The starting design is an antibody Fv, made of heavy chain (HC) and light chain (LC) variable domains, set against a CDGSH iron-sulfur domain-containing protein from Mucilaginibacter. All structures and binding effects described here are inferred by computation, and none has been observed in an experiment.

Target sequence: MEKTKLTINNNGSVKVEGDFEIVDAQGNVYGLQGRTVLSICRCGLSANKPFCDGSHKGHFEHDAIAFDLPPKKV

Starting design: VH: QVHLQQSGAELMKPGASVKISCKATGYTFIDDSIEWVKQRPGHGLEWLGEILPQFGLTHYNEKFKGKATFTTDTSSNTAYMQLSSLTSEDSAVYYCSRSDDEVVLDYWGQGTSVTVSS VL: DIVMTQATPSIPVTPGESVSISCRSNKSLLNIYGLIILYWFLQRPGQSPRLLIFRASKRASGVPDRFSGSGSGTAFTLRISRVEAADVGIYFCLQNIEHPYTFGAGTKLELK

Modelled complex:
């Protein structure tokens, strides 16, 4: 089974690849126009939020290194 | 070892169109943007705009909107800039340059000279 | 558009000297994260531009430590210690705080 893949780019966006929906806080679906690959803004500077528009370039620092979340509490 | 190889010099007549290529190697082409920059003697450097293959976006400097058109061919890792309706004002050296998420314009092609004769 | 001003068009130098090249912007280049979005490039005769400095003070890969950058939100300096013959060329500043990216007119460094 293939999972939808989210890649956290250093200094950049979240790349989303796969079969997914994106919804707003009221549950309304964003129109993806058939896209199976897109990028979500992390920098807060995009003029097309929540989607990345390249405004992050040179403006945002994060070194994304994967780690384990702590165990769930019951 | 990022490298950008541009197409050769162009001698053009007024009113024609020209297409300049920029072949990228040494990085994942779709992850980074390609910027286009114009240099004329006495006019310095001018940013024409950028193409961002990862996002399916282009951004043009308003000054050059309608003059320059950016495209890419991801199967050949090549960016293109077309200049339309050429005039003597378009005679310049044109550079492509790569930007990644941290740094813009960090690697440059060798430049392509366009000369528009009267 | 943001205007980038390099007031000095040319600086004659002798190898071994230190030199400073100035650049000013008409708007702050400090972004909301406290980063200064200013770049320095060198274009040697007959060559394409090469990135020297980004974020006002960080050296690009392979740039010798005799190049250093400093500045505030609107006033910036590139310092070159122990100038070498290979350092001759035109130095440009660039802002990327907003579109369009804009360059200074350049400062030519030339041997006496």
């Amino acid at each position: 089974m293939e999972k939808t893949k989210l890649t956290i780019n250093n200094n950049g966006s979240v790349k989303v690849e796969g079969d997914f929906e994106i919804v707003d806080a009221q549950g309304n679906v964003y129109g993806l126009q058939g896209r199976t690959v897109l990028s979500i803004c992390r920098c807060g500077l995009s003029a097309n939020k929540p989607f990345c528009d390249g405004s992050h370039k040179g403006h945002f620092e994060h070194d994304a290194i994967a780690f384990d979340l702590p165990p769930k509490k019951v | 070892q990022v490298h950008l190889q541009q197409s050769g010099a162009e001698l053009m007549k007024p009113g024609a169109s020209v297409k300049i290529s920029c072949k990228a190697t040494g990085y994942t082409f779709i992850d980074d943007s390609i910027e286009w920059v114009k240099q004329r003697p006495g006019h310095g450097l001018e940013w024409l705009g950028e193409i961002l293959p990862q996002f399916g976006l282009t951004h043009y400097n308003e000054k050059f909107k309608g003059k320059a058109t950016f495209t890419t061919d991801t199967s050949s890792n090549t960016a293109y800039m077309q200049l339309s309706s050429l005039t003597s004002e378009d005679s310049a050296v044109y550079y492509c340059s790569r930007s990644d998420d941290e740094v813009v314009l960090d690697y440059w092609g060798q430049g392509t000279s366009v000369t528009v004769s009267s | 558009d943001i205007v980038m001003t390099q007031a000095t068009p040319s600086i004659p130098v002798t190898p071994g000297e230190s030199v400073s090249i100035s650049c000013r912007s008409n708007k702050s280049l400090l972004n909301i994260y406290g980063l200064i979005i200013l770049y320095w490039f060198l274009q040697r005769p007959g060559q394409s531009p090469r990135l020297l400095i980004f974020r006002a003070s960080k050296r690009a890969s392979g740039v010798p430590d005799r190049f250093s950058g400093s500045g505030s939100g609107t006033a910036f300096t590139l310092r070159i210690s122990r100038v070498e013959a290979a350092d001759v060329g035109i130095y440009f500043c660039l802002q990327n705080i907003e579109h369009p990216y804009t360059f200074g007119a350049g400062t030519k460094l030339e041997l006496k």

Residues are numbered sequentially along each chain, not by an antibody scheme. Binder residues carry HC or LC, and all others belong to the target.

The Fv sits mainly on the target loop from Cys52 to Glu61. Lys57 forms a salt bridge with HC Glu50 and lies against HC Ser99 and HC Val104, while HC Asp101 hydrogen bonds to His56 and the Gly58 backbone. LC Asn31, LC Tyr33 and LC Asn96 hydrogen bond to the target backbone, and LC Arg55 and LC Lys58 pair with Glu61. CDR-H2 reaches across to the strand carrying Ser39. Each variant is built on, and compared with, the best design so far, called the parent sequence.

Is the variant with HC Val104Asp and LC Arg55Ile an improvement over the parent sequence? No, it is predicted to be a large step backward. In the parent, HC Val104 in CDR-H3 rests against Lys57, and LC Arg55 in CDR-L2 forms a salt bridge with Glu61. The variant cannot be placed reliably on the target, so its contacts are unknown. Isoleucine cannot supply the charge pair, and aspartate may be costly to bury where valine sat, but the two effects cannot be separated.

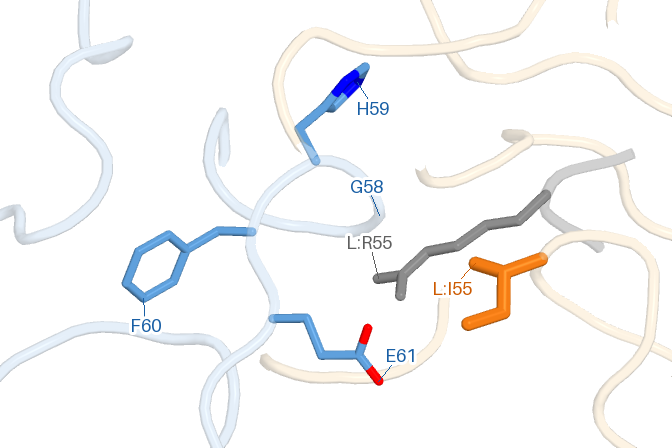
LC Arg55Ile is shown with target Gly58, His59, Phe60 and Glu61, with the old side chain in gray, the new one in orange and target residues in blue. Only one of the repeated predictions is pictured each time, with dashes for its possible hydrogen bonds; some don't hold up in repeat predictions, and the text doesn't count them.

True or false: HC Gly56Glu with LC Ile97Met would cost the binder some of its binding. False; it is predicted to gain binding. HC Gly56 in CDR-H2 has no lasting contact with the target, whereas glutamate forms a salt bridge with Arg35. LC position 97 in CDR-L3 only grazes His59 with either side chain. The new charge pair is the likelier explanation, although neither substitution is tested alone. Both enter the parent sequence.

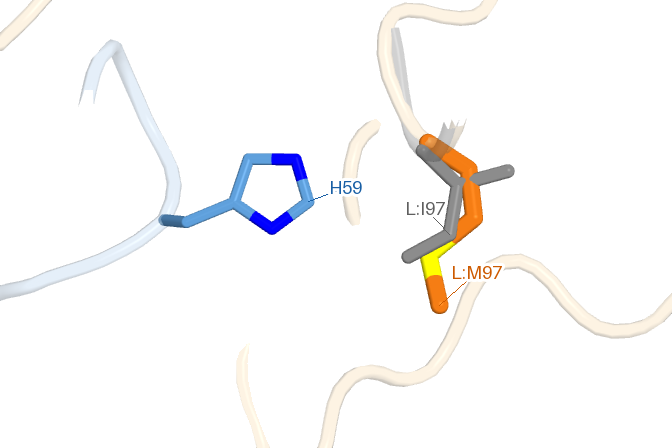
LC Ile97Met is shown with target His59.

Which direction does affinity move with HC Phe55Glu and LC Ile37Pro? Upward, by prediction. HC Phe55 lies against Ser39, Cys52, Gly54 and His56, and glutamate keeps only the Cys52 contact. In CDR-L1, LC Ile37 rests on His59, while proline merely brushes Gly58 and His59. Both positions lose contact, so the contacts do not explain the gain. Both substitutions are carried forward.

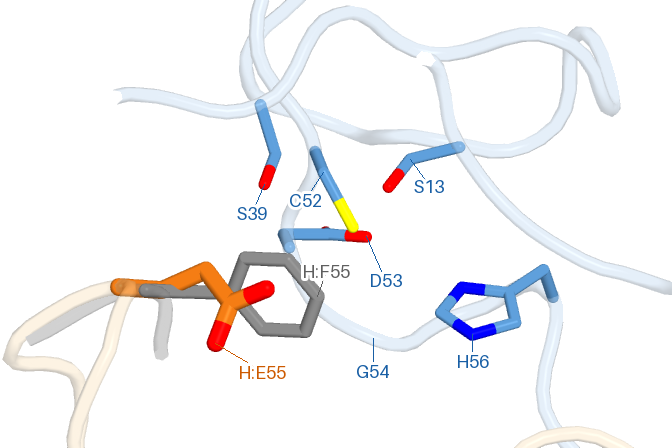
HC Phe55Glu is shown with target Ser13, Ser39, Cys52, Asp53, Gly54 and His56.

Determine whether binding rises after HC Asp31Phe and HC Glu35Trp. No, predicted binding falls sharply. These CDR-H1 acids lie at the fringes of Lys15 and Lys57, respectively, and the variant yields no dependable bound structure. Large aromatic rings may crowd the site, and they also remove negative charge near the lysines. The parent sequence stands.

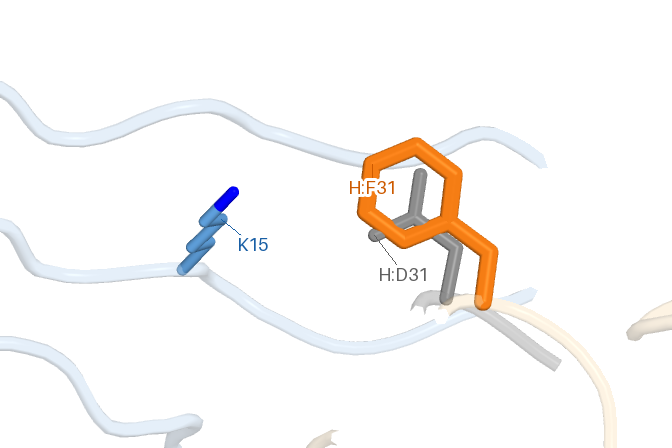
HC Asp31Phe is shown with target Lys15.

Is HC Gln54Leu likely to make the binder stickier toward the target? Yes, it is predicted to be stickier. Glutamine in this CDR-H2 position touches Lys15 and hydrogen bonds to Ser39. Leucine gives up that bond but nestles against Lys15, Val37, Leu38 and Ser39. These strand residues, including the hydrocarbon stem of the lysine, appear to offer a surface that suits a nonpolar side chain. This variant becomes the parent sequence, and in it HC Glu55 hydrogen bonds to Ser39.

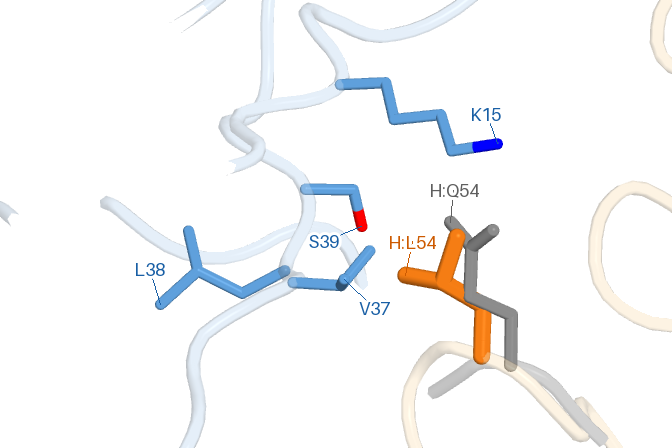
HC Gln54Leu is shown with target Lys15, Val37, Leu38 and Ser39.

Evaluate the effect of HC Glu56Asp on affinity for the target. There is no discernible effect on computed affinity. Aspartate is shorter by one methylene group but still forms the salt bridge with Arg35, which suggests that charge matters more than length here. A contact between HC Ser33 and Lys57 disappears at no evident cost. The parent keeps glutamate.

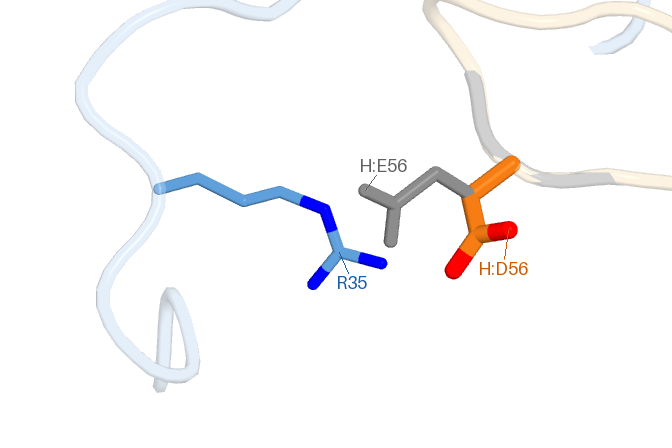
HC Glu56Asp is shown with target Arg35.

Does the variant with HC Ser33Tyr and LC Tyr33Asn improve on the parent sequence? No, the prediction is a major step backward. HC Ser33 in CDR-H1 sits against Lys57. LC Tyr33 in CDR-L1 hydrogen bonds to the Cys43 backbone and leans on Phe60. No trustworthy complex emerges for the variant. Asparagine probably lacks the reach and ring surface to do the tyrosine's work, while the new HC tyrosine may crowd Lys57, and either could be responsible.

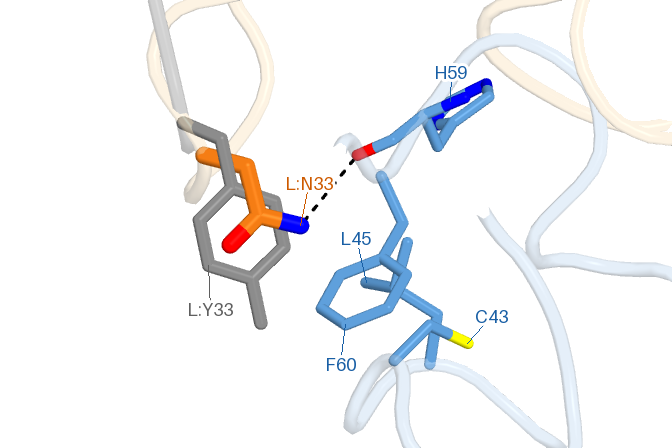
LC Tyr33Asn is shown with target Cys43, Leu45, His59 and Phe60.

True or false: HC Ser33Tyr with HC Leu54Ile would weaken binding. True, and the predicted loss is large. The tyrosine touches Gly54 as well as Lys57, but isoleucine retains only Val37 from the patch that leucine covers. HC Glu55 shifts from Cys52 to Leu38, HC Glu56 loses its salt bridge with Arg35, and HC His59 gains contact with Asp53. CDR-H2 seems to be displaced, whether by the bulky tyrosine, by isoleucine's branching close to the backbone, or by both.

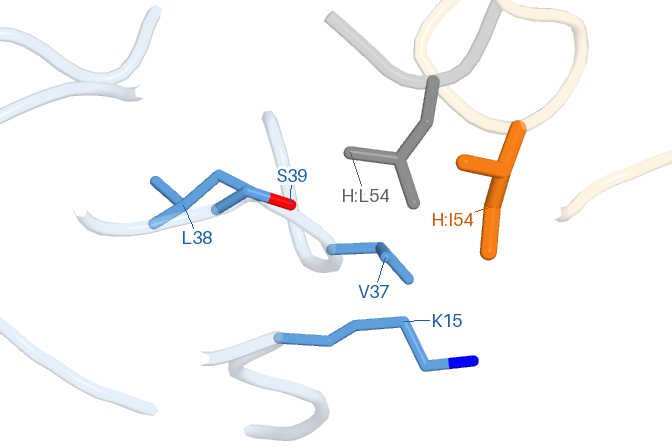
HC Leu54Ile is shown with target Lys15, Val37, Leu38 and Ser39.

Which way does affinity move with HC Asp100Trp and LC Pro37Tyr? Steeply downward, as modelled. HC Asp100 in CDR-H3 makes only glancing contact with Lys57, as LC Pro37 does with Gly58 and His59. With the aromatic replacements, the binding arrangement is too uncertain to read. Light contact need not mean spare room, and one or both rings may obstruct the target loop. Neither substitution is kept.

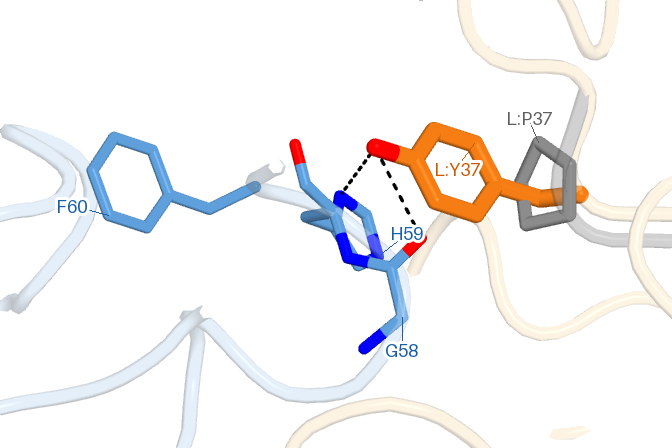
LC Pro37Tyr is shown with target Gly58, His59 and Phe60.

Determine whether binding rises after HC Glu55Thr and HC Glu56Ala. No, it is predicted to fall a long way. HC Glu55 hydrogen bonds to Ser39 and touches Cys52, whereas threonine makes only a hydrogen bond through its backbone to Arg35. Alanine loses the Arg35 salt bridge and finds no stable contact, and HC Leu54 slips off Lys15. The result fits a need for acidic side chains on this loop, without showing which matters more.

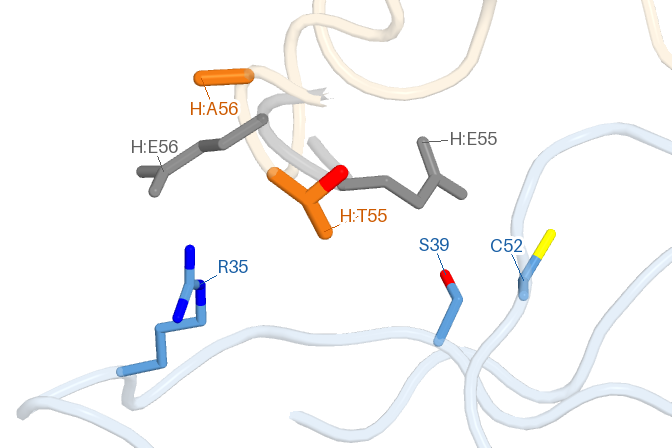
HC Glu55Thr and HC Glu56Ala are shown with target Arg35, Ser39 and Cys52.

Is HC Ser33Trp likely to make the binder stickier? No, it is expected to be less sticky. Serine touches only Lys57, and tryptophan adds Asp53 and Gly54. However, HC Leu54 loses Lys15 and Leu38, and HC Glu55 trades its Ser39 hydrogen bond for a salt bridge with Arg35. The large ring seems to gain local contact by unsettling CDR-H2. This single substitution suggests that bulk at HC position 33 also contributes to the losses seen with tyrosine there.

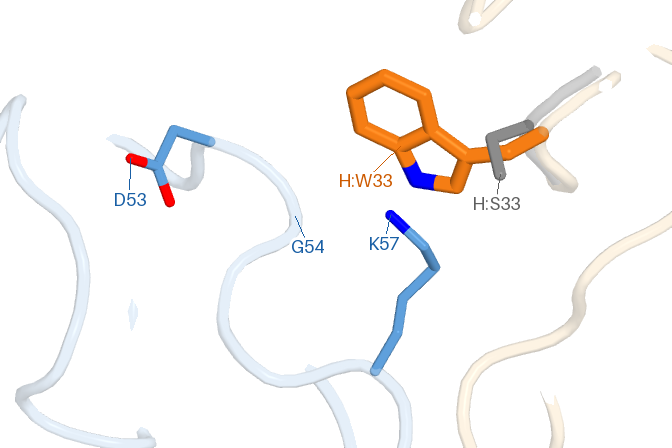
HC Ser33Trp is shown with target Asp53, Gly54 and Lys57.

Evaluate the effect of HC Asp100Glu and LC Tyr101Asn on affinity. Predicted affinity is about the same. Either acid at HC position 100 just skims Lys57. LC Tyr101 in CDR-L3 also skims Lys57, while asparagine makes no consistent contact. Elsewhere, LC Tyr33 picks up Leu45 and HC Ser33 loses Lys57. These marginal positions seem to tolerate this pair of changes, but the parent sequence is retained.

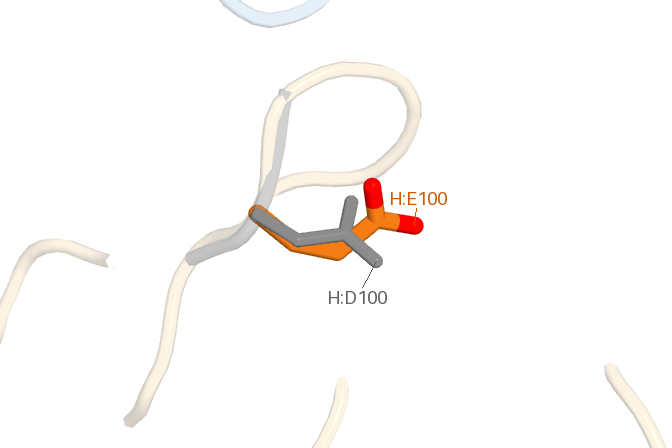
HC Asp100Glu is shown, with no target residue close enough to be drawn.

Is the LC Arg55Tyr variant an improvement over the parent sequence? No, it is a predicted step backward. Tyrosine still lies against Glu61 and also touches Gly58, but it cannot form arginine's salt bridge. The added packing apparently does not repay the lost charge pair, a reading that also fits the earlier variant with isoleucine here.

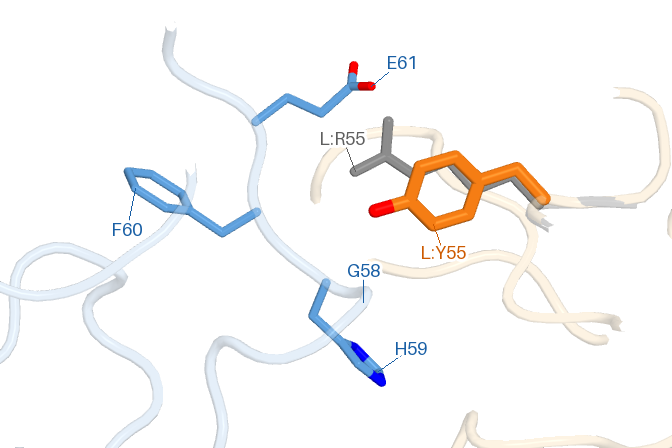
LC Arg55Tyr is shown with target Gly58, His59, Phe60 and Glu61.

True or false: LC Asn31Leu with LC Asn96Tyr would cost the binder some of its hold on the target. True; modelled binding drops heavily. LC Asn31 hydrogen bonds to both the backbone and side chain of His59, whereas leucine only rests against it. Tyrosine at LC position 96 keeps the hydrogen bond from its own backbone to His59 but loses asparagine's bond to the Lys57 backbone. LC Lys58 regains a salt bridge with Glu61, evidently too little to compensate. The target's polar backbone groups appear to need well-placed partners, which small amides can supply.

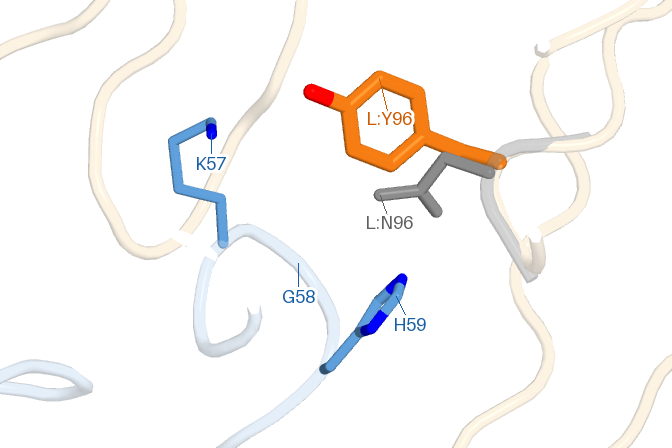
LC Asn96Tyr is shown with target Lys57, Gly58 and His59.

In which direction does affinity move with HC Leu52Asn and LC Leu35Ser? The prediction is far downward. HC Leu52 in CDR-H2 lies against Asp53, and LC Leu35 in CDR-L1 covers His59 and Phe60. The variant has no convincing placement on the target. Both substitutions replace a nonpolar side chain with a smaller polar one, so lost packing is a plausible cause, though it cannot be assigned to either position.

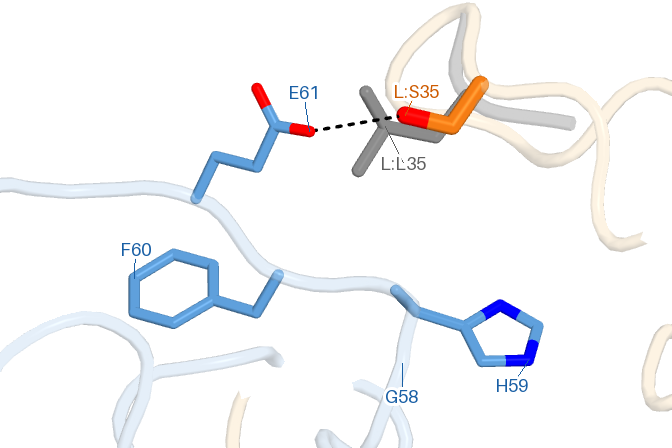
LC Leu35Ser is shown with target Gly58, His59, Phe60 and Glu61.

The best design overall carries HC Gln54Leu, HC Phe55Glu, HC Gly56Glu, LC Ile37Pro and LC Ile97Met. It is predicted to bind far better than the starting design, with moderate confidence in the modelled interface.

Final design: VH: QVHLQQSGAELMKPGASVKISCKATGYTFIDDSIEWVKQRPGHGLEWLGEILPLEELTHYNEKFKGKATFTTDTSSNTAYMQLSSLTSEDSAVYYCSRSDDEVVLDYWGQGTSVTVSS VL: DIVMTQATPSIPVTPGESVSISCRSNKSLLNIYGLIPLYWFLQRPGQSPRLLIFRASKRASGVPDRFSGSGSGTAFTLRISRVEAADVGIYFCLQNMEHPYTFGAGTKLELK

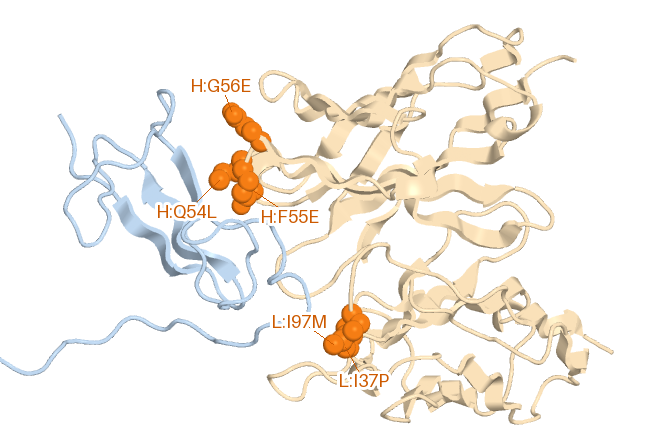
The whole final complex is shown with the target in pale blue, the binder in pale orange and the side chains that differ from the start as orange spheres.

The predictions favor a binder that meets this target's charges with opposite ones: glutamate or aspartate at HC position 56 for Arg35, and LC Arg55 for Glu61. The best design also pairs HC Glu50 with Lys57 and HC Asp31 with Lys15. Along the central loop, hydrogen bonds come from HC Asp101, LC Asn31 and LC Asn96, with LC Tyr33 reaching the Cys43 backbone and HC Glu55 reaching Ser39. For nonpolar contact, the predictions favor leucine at HC position 54 on the patch around Val37, and support keeping HC Leu52, HC Val104 and LC Leu35.

The clearest predicted penalties from single substitutions come from bulk at HC position 33 and from losing the charge at LC position 55. Paired substitutions also argue against removing the CDR-H2 acids, replacing the LC asparagines that bond to the central loop, or putting large aromatic rings at positions that only brush the target.